# Mutational trials of a nanobody against an Arthrobacter core-binding domain protein

The target is a core-binding (CB) domain-containing protein from Arthrobacter.

Target sequence: MDKFTVEEILRTFFTLSAEGKQTATAARYARVLAQLRLYLETDGWIYLTPDRAVLLDLERSFNPEHAFARIFDAEDLLYTLHGFLDPRWLLPGLQDRRTQVSLTSRLVQWLCSRALVDPSWHGGQVREVLAAAQIMRRNRGGAA

Starting nanobody (VHH), numbered sequentially along the chain: EVQLVESGGGLVQAGGSLRLSCVASGITISSRTMAWYRQPPGNERDWVATIEGEKLYYADSVKGRFTVSRDNAKNTLYLQMNSLEPEDTATYYCWDFNDDIWGQGTLVTVSS

Folding the sequences together gives this model.
């Protein structure tokens, strides 16, 4: 199983996702990516083990730019992704928020489909992210 | 407009083989990232195999027994399944990553 950094994962996933999309859709994807990067670099530590959080703090003392994305891998990403769907991290525009929820669900599925995470070991966390995405879709529909 | 239609499922005895097809319409599948998933009865959907450009990826449970491929002229994704086991019993779905489209599935039953 290849170990890609979160930086490589985000670059690859968003490049593949944006291929052939219209300008407006690609712009929405870029806004979601920016929000995900901000989330990872500010709150991504919340679900890390203490050892991983210490490692992140150490890296930030050397080079704070994109520290989470540069040092962590697909498993670290998987375990923090449900927090990206917390209400405080949802983008304000309806289309942007719909895209955020959809891309997060697709990212988790893509991580499995590339064997970047082993779903036999991490299936529970995959389900947790997908369940969070479903809840966000229902709450959006209920607020009308 | 975009559709994926799976076929080729059925009842087969353990040790047998089947080839599943996923015919795409409304898109051209060449160079796309596409995958097979399966859902055993009463269980969640599990990843099986992926084709991404020229690269092939397989779940550990199917490595050496299953082969994913595509025929661009027929706009069709295939899953060749050999040495089938009862644990392979599931509804098999094809997935298009680029547009996040799923087929309706084809049932494979492997009897002992």
């Amino acid at each position: 199983m290849d170990k890609f950094t979160v930086e490589e994962i985000l670059r690859t996933f968003f490049t593949l996702s944006a291929e052939g999309k219209q300008t407006a859709t690609a712009a929405r994807y870029a806004r979601v990516l920016a929000q995900l990067r901000l989330y990872l670099e500010t709150d991504g530590w919340i679900y890390l083990t203490p050892d991983r959080a210490v490692l992140l703090d150490l890296e930030r003392s050397f080079n704070p730019e994109h520290a989470f994305a540069r040092i962590f891998d697909a498993e670290d990403l998987l375990y923090t992704l449900h927090g990206f769907l917390d209400p405080r991290w949802l983008l304000p525009g309806l289309q942007d928020r719909r895209t955020q929820v959809s891309l997060t669900s697709r990212l988790v599925q893509w991580l499995c489909s590339r064997a970047l995470v082993d779903p036999s070991w991490h299936g529970g966390q995959v389900r947790e992210v997908l369940a969070a995405a479903q809840i966000m879709r229902r709450n959006r529909g209920g607020a009308a | 407009e975009v559709q994926l239609v799976e076929s080729g499922g059925g009842l087969v005895q353990a040790g047998g083989s089947l080839r599943l097809s996923c015919v795409a319409s409304g898109i051209t599948i060449s160079s796309r990232t596409m995958a097979w998933y399966r859902q055993p009865p009463g269980n969640e959907r599990d990843w099986v195999a992926t084709i991404e450009g020229e690269k092939l990826y397989y779940a550990d449970s199917v490595k050496g027994r299953f082969t994913v491929s595509r025929d661009n002229a027929k706009n069709t994704l295939y899953l060749q399944m050999n040495s089938l086991e009862p644990e392979d019993t599931a509804t098999y779905y094809c997935w298009d990553f680029n547009d996040d489209i799923w087929g309706q599935g084809t049932l494979v039953t492997v009897s002992s």

All structures and outcomes are computational predictions, not measurements, and may not reflect real binding.

## 1. D99R

With D99R, the binder is predicted to bind more loosely than the parent (the best design so far, here the starting sequence). In CDR3, D99 forms a salt bridge with target K21. Arginine reverses the charge and probably repels the lysine, although the variant cannot be placed reliably enough to confirm this.

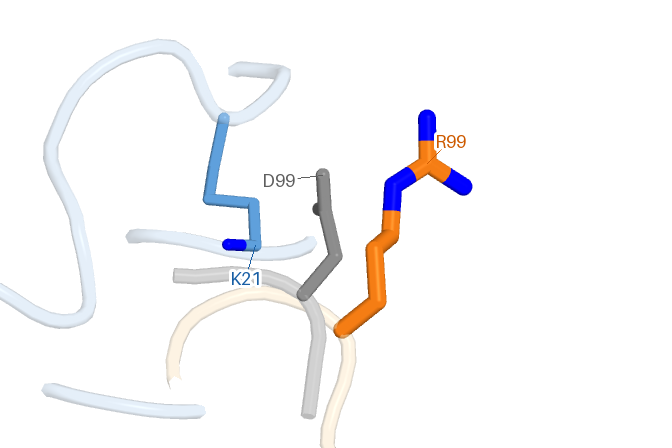
D99R beside target K21, with the old side chain in gray, the new one in orange and target residues in blue. Only one of the repeated predictions is pictured each time, with dashes for its possible hydrogen bonds; the text follows the consensus of the predictions, so the two can differ.

## 2. E52D

The model estimates that E52D diminishes binding. In CDR2, E52 lies against target R114 and forms a salt bridge with it. Aspartate keeps the charge but is one methylene shorter, so reach may be the problem. The variant's pose is uncertain.

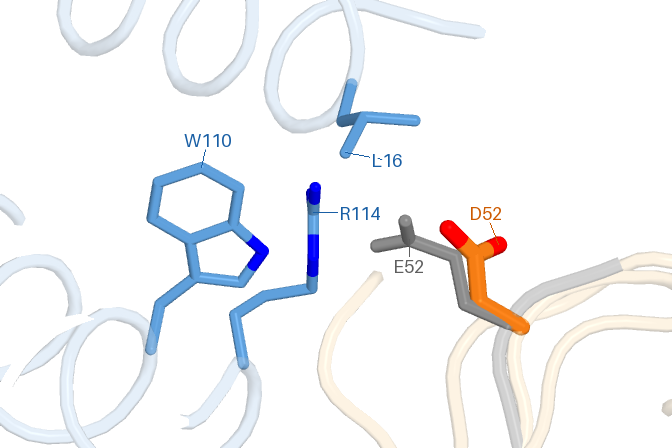
E52D overlaid on the parent's pose, with target L16, W110 and R114.

## 3. E52R

The predicted verdict on E52R is detrimental. Arginine has ample length, but it replaces the acidic partner of target R114 with a like charge. No dependable binding mode emerges, plausibly because of that repulsion.

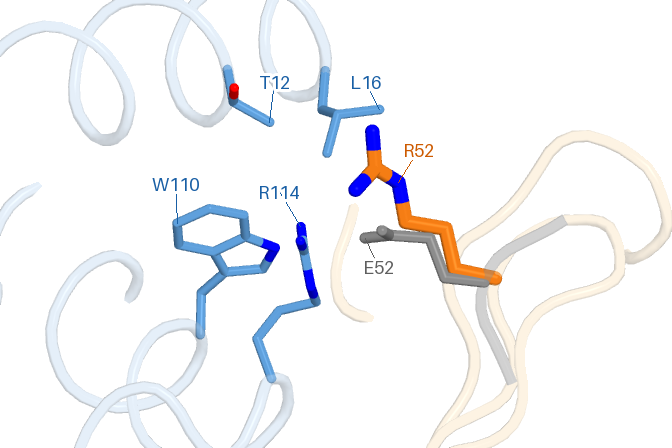
E52R overlaid on the parent's pose, with target T12, L16, W110 and R114.

## 4. Y57T+W95Y+D99E

Y57T+W95Y+D99E impairs predicted binding. In the parent, Y57 of CDR2 rests against target R114 and hydrogen-bonds to it, while W95 of CDR3 contacts target R106 and Q109. Both replacements offer less surface, and D99E lengthens the acid facing target K21. The new pose is unresolved, and no single mutation can be blamed.

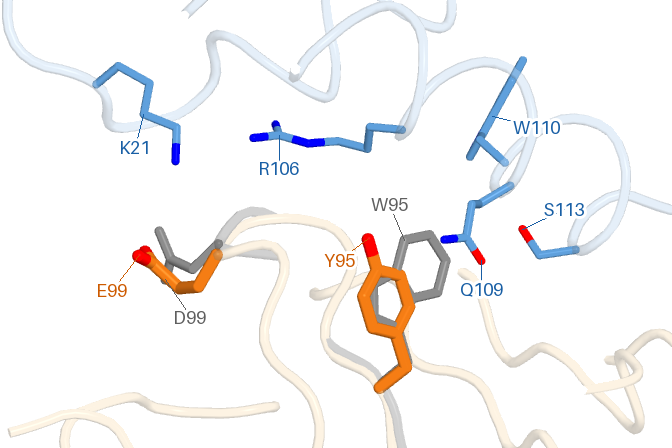
W95Y and D99E overlaid on the parent's pose, with target K21, R106, Q109, W110 and S113.

## 5. F97T+N98Y+D99P

Following F97T+N98Y+D99P, predicted affinity decreases relative to the parent. In CDR3, F97 nestles among target F13, L16, R106 and W110, while the N98 backbone and D99 side chain engage target K21. Threonine cannot supply the same nonpolar bulk, and proline removes a charge and constrains the loop. Any of the mutations may contribute, and the variant has no well-defined placement.

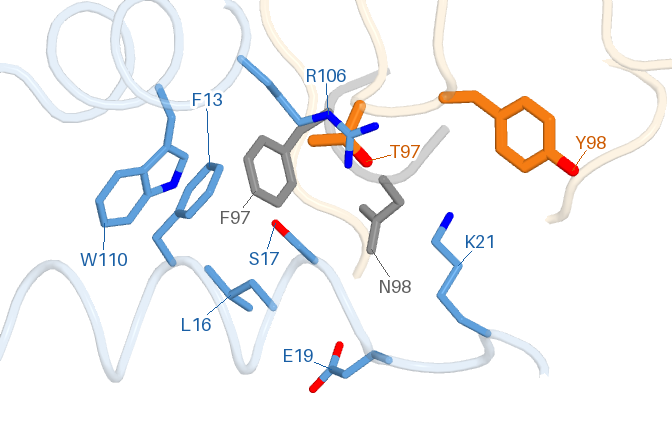
F97T and N98Y overlaid on the parent's pose, with target F13, L16, S17, E19, K21, R106 and W110.

## 6. E52L+K55E+Y57N

Once E52L+K55E+Y57N is introduced into CDR2, the binder is expected to hold the target more loosely. The mutations remove the E52 carboxylate and the Y57 ring, both partners of target R114, whereas K55 has no lasting contact to lose. Without a trustworthy pose, it is unclear whether E55 offers any compensation.

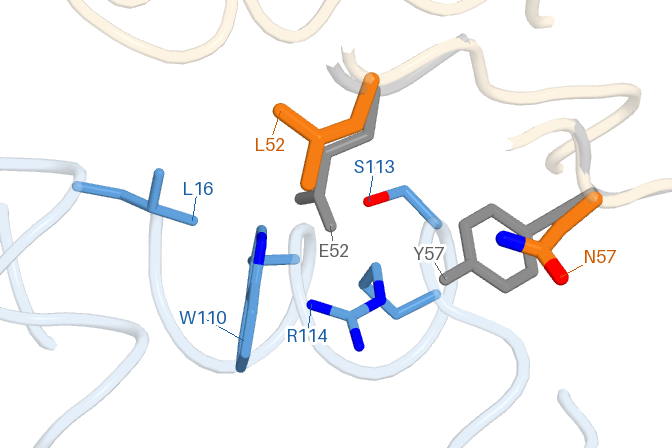
E52L and Y57N overlaid on the parent's pose, with target L16, W110, S113 and R114.

## 7. G53K

The model estimates that G53K boosts binding. G53 in CDR2 makes no persistent contact, whereas lysine forms a salt bridge with E19 in a target loop. Its long, positively charged side chain appears to recruit a new partner without sacrificing a useful residue. This variant becomes the parent.

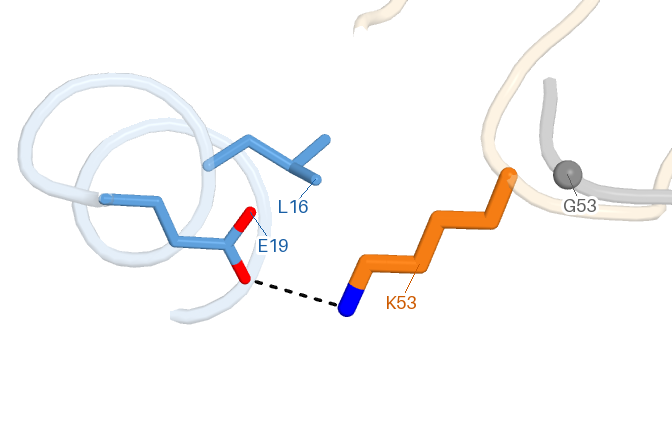
G53K with target L16 and E19.

## 8. R32H+K55E+Y57I

The predicted verdict on R32H+K55E+Y57I is beneficial. Binder position 55 gains a salt bridge with target R114, and I57 still lies against that arginine, though without the tyrosine's hydrogen bond. CDR1 position 32 makes no steady contact before or after. Elsewhere, a hydrogen bond from the parent's N98 backbone to target R106 is lost.

Replacing a base with an acid near R114 plausibly helps, but no mutation is isolated, and K55E also appears in the weaker variant of trial 6, which lacks E52. All three mutations are carried forward.

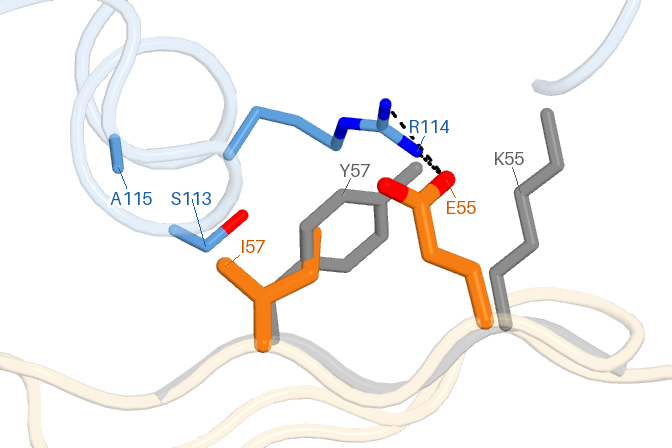
Y57I and K55E with target S113, R114 and A115.

## 9. E52D+N98Q+D100N

E52D+N98Q+D100N severely impairs predicted binding. In this parent, E52 hydrogen-bonds to target W110 as well as pairing with R114, and D100 in CDR3 forms a salt bridge with target R106. The variant shortens the first acid, neutralizes the second and lengthens N98, whose hydrogen bond to target K21 uses the backbone. Its pose is indeterminate. E52D is unfavorable alone in trial 2, but its share here is unknown.

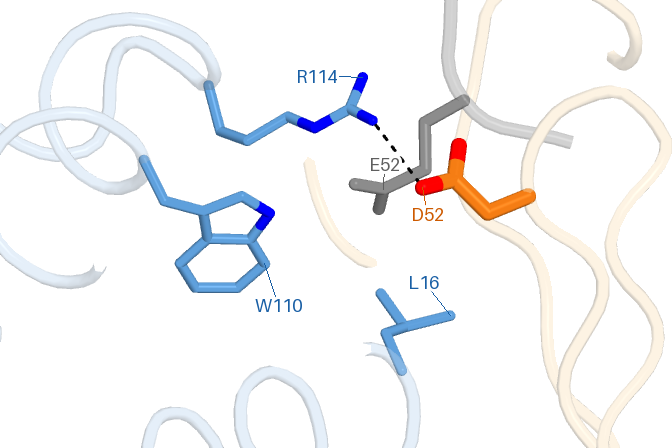
E52D with target L16, W110 and R114.

## 10. F97P

Following F97P, predicted affinity falls sharply. The parent's phenyl ring contacts target F13, L16, S17, R106 and W110, a partly hydrophobic patch. Proline probably leaves this surface uncovered and may distort CDR3, and the model finds no convincing arrangement.

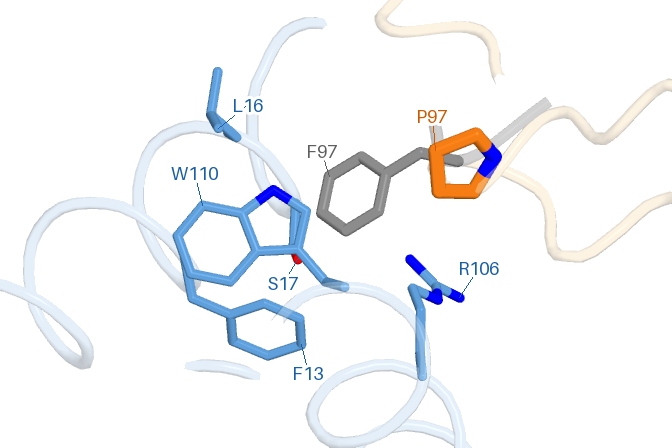
F97P overlaid on the parent's pose, with target F13, L16, S17, R106 and W110.

## 11. E55I+I57V+D100N

With E55I+I57V+D100N, the binder is predicted to bind far more loosely. The mutations remove the charges that pair E55 with target R114 and D100 with target R106, and trim the side chain at 57 that leans on R114. Lost charge pairing is a likely cause, but the effects are inseparable and the new geometry is uncertain.

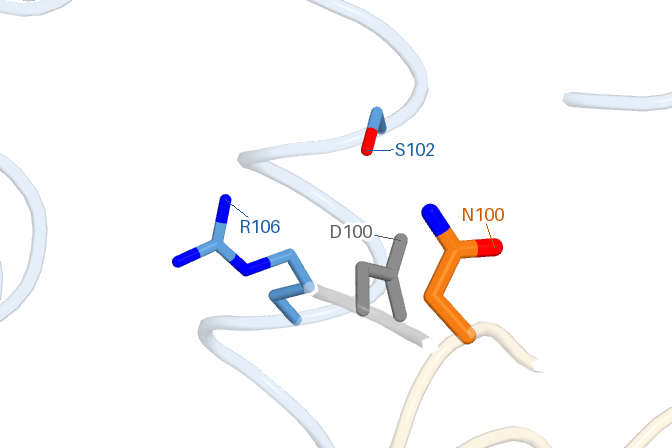
D100N with target S102 and R106.

## 12. E52A

The model estimates that E52A greatly diminishes binding, and cannot position the variant reliably. Alanine can neither pair with target R114 nor accept a hydrogen bond from target W110. Together with the aspartate, arginine and leucine variants, this suggests that position 52 needs both the charge and the length of glutamate.

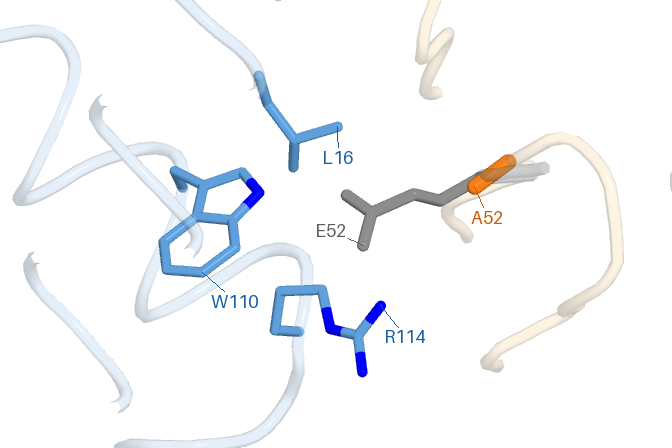
E52A overlaid on the parent's pose, with target L16, W110 and R114.

## 13. S31N

The predicted verdict on S31N is beneficial. Neither serine nor asparagine at this CDR1 position touches the target consistently, so the contacts do not explain the gain. The variant becomes the parent.

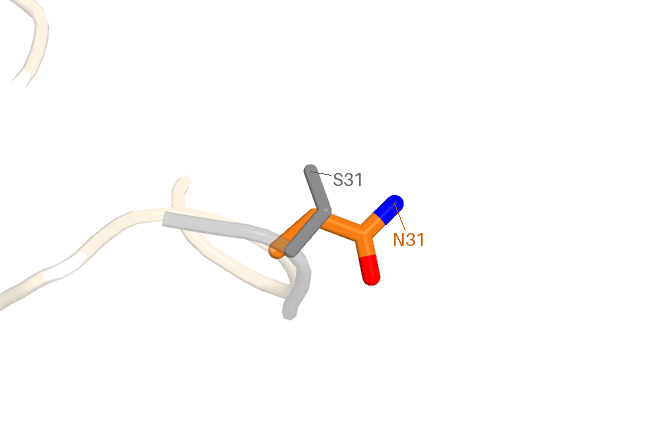
S31N, with no target residue close enough to be drawn.

## 14. K53L

K53L strongly impairs predicted binding. Leucine loses the salt bridge with target E19 and makes no stable contact in exchange. The hydrogen bond from framework W47 to the target S113 backbone also disappears, as does contact between F97 and target S17. Since lysine outperforms both glycine and leucine, charge rather than bulk seems to be what counts here.

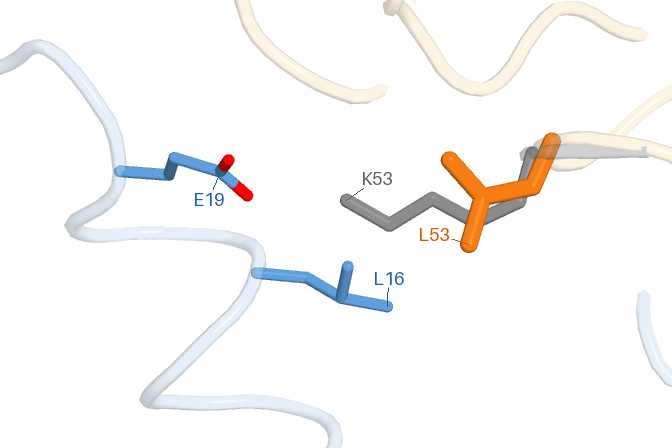
K53L with target L16 and E19.

## 15. D100S

Following D100S, predicted affinity drops steeply. D100 sits against target R106 and pairs with its charge, whereas serine is smaller and neutral. Although the resulting pose is unresolved, this single mutation suggests that the acid matters, in keeping with both combinations containing D100N.

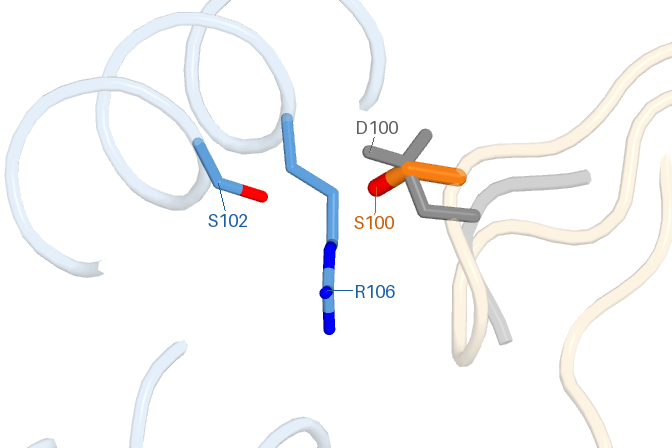
D100S overlaid on the parent's pose, with target S102 and R106.

## 16. I57L

With I57L, the binder is expected to bind about as well as before. Leucine rests against target R114 just as isoleucine does, suggesting that nonpolar surface of this size suffices with either branching pattern. The parent retains I57.

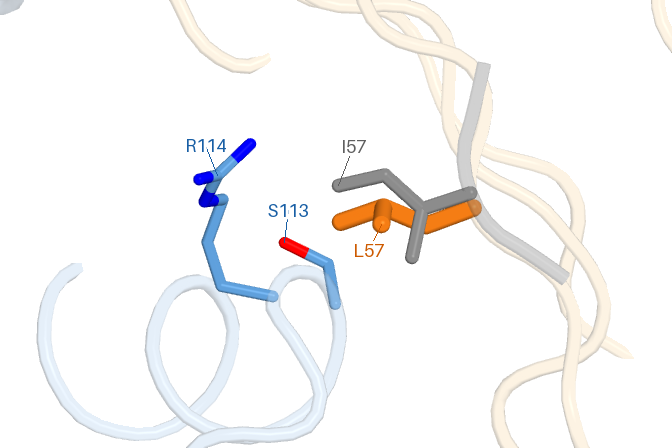
I57L with target S113 and R114.

## 17. F97Y

The model estimates that F97Y greatly diminishes binding. Tyrosine keeps the ring that meets target F13, L16 and W110 but adds a hydroxyl, which may be crowded or buried without a partner. The variant's placement is too uncertain to distinguish these possibilities.

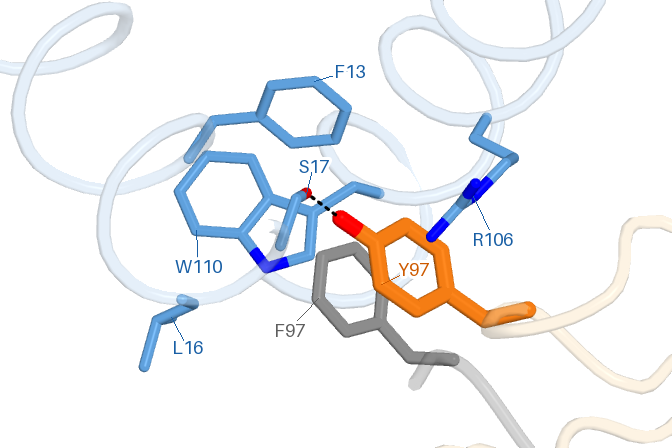
F97Y with target F13, L16, S17, R106 and W110.

## 18. T50D+F97W+N98L

The predicted verdict on T50D+F97W+N98L is highly detrimental. In CDR2, T50 hydrogen-bonds to the target S113 backbone, a role that charged aspartate may fill poorly. Tryptophan may overfill the F97 site, while N98L changes a residue that bonds to target K21 through its backbone. No credible pose results, and the individual effects remain unknown.

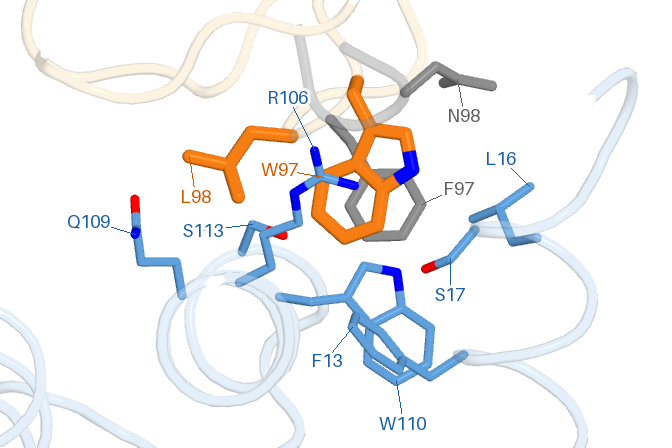
F97W and N98L with target F13, L16, S17, R106, Q109, W110 and S113.

## Final design and target preferences

The best design comes from trial 13 and carries S31N+R32H+G53K+K55E+Y57I. It is predicted to bind far better than the starting nanobody, with moderate confidence in the modelled interface.

Final sequence: EVQLVESGGGLVQAGGSLRLSCVASGITISNHTMAWYRQPPGNERDWVATIEKEELIYADSVKGRFTVSRDNAKNTLYLQMNSLEPEDTATYYCWDFNDDIWGQGTLVTVSS

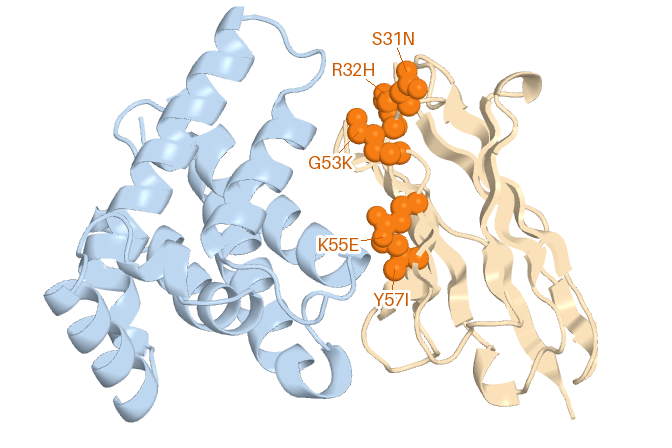
The final complex, with the target in pale blue, the binder in pale orange and side chains that differ from the start as orange spheres.

The predictions favor phenylalanine at binder position 97, against the patch formed by target F13, L16, S17, R106 and W110. Around it they favor complementary charges: glutamate at 52 for target R114 and W110, lysine at 53 for target E19, and aspartate at 100 for target R106. Target R114 also accommodates E55, whose benefit is not isolated, and either isoleucine or leucine at 57. N31 is favored without an evident contact.

The rest of the modelled interface is less well tested. Binder W95 lies against target R106, Q109 and W110, T50 bonds to the target S113 backbone, and the N98 backbone bonds to target K21. In the framework, which is never mutated, Y37 and W102 meet target Q109, W47 covers target C112, S113 and A115, and E44 pairs with target R127.

The predictions argue against shortening the acid at 52, neutralizing positions 52, 53 or 100, and replacing F97, even with tyrosine. They also disfavor arginine at 52 or 99, although the initial salt bridge between D99 and target K21 is absent from the final model.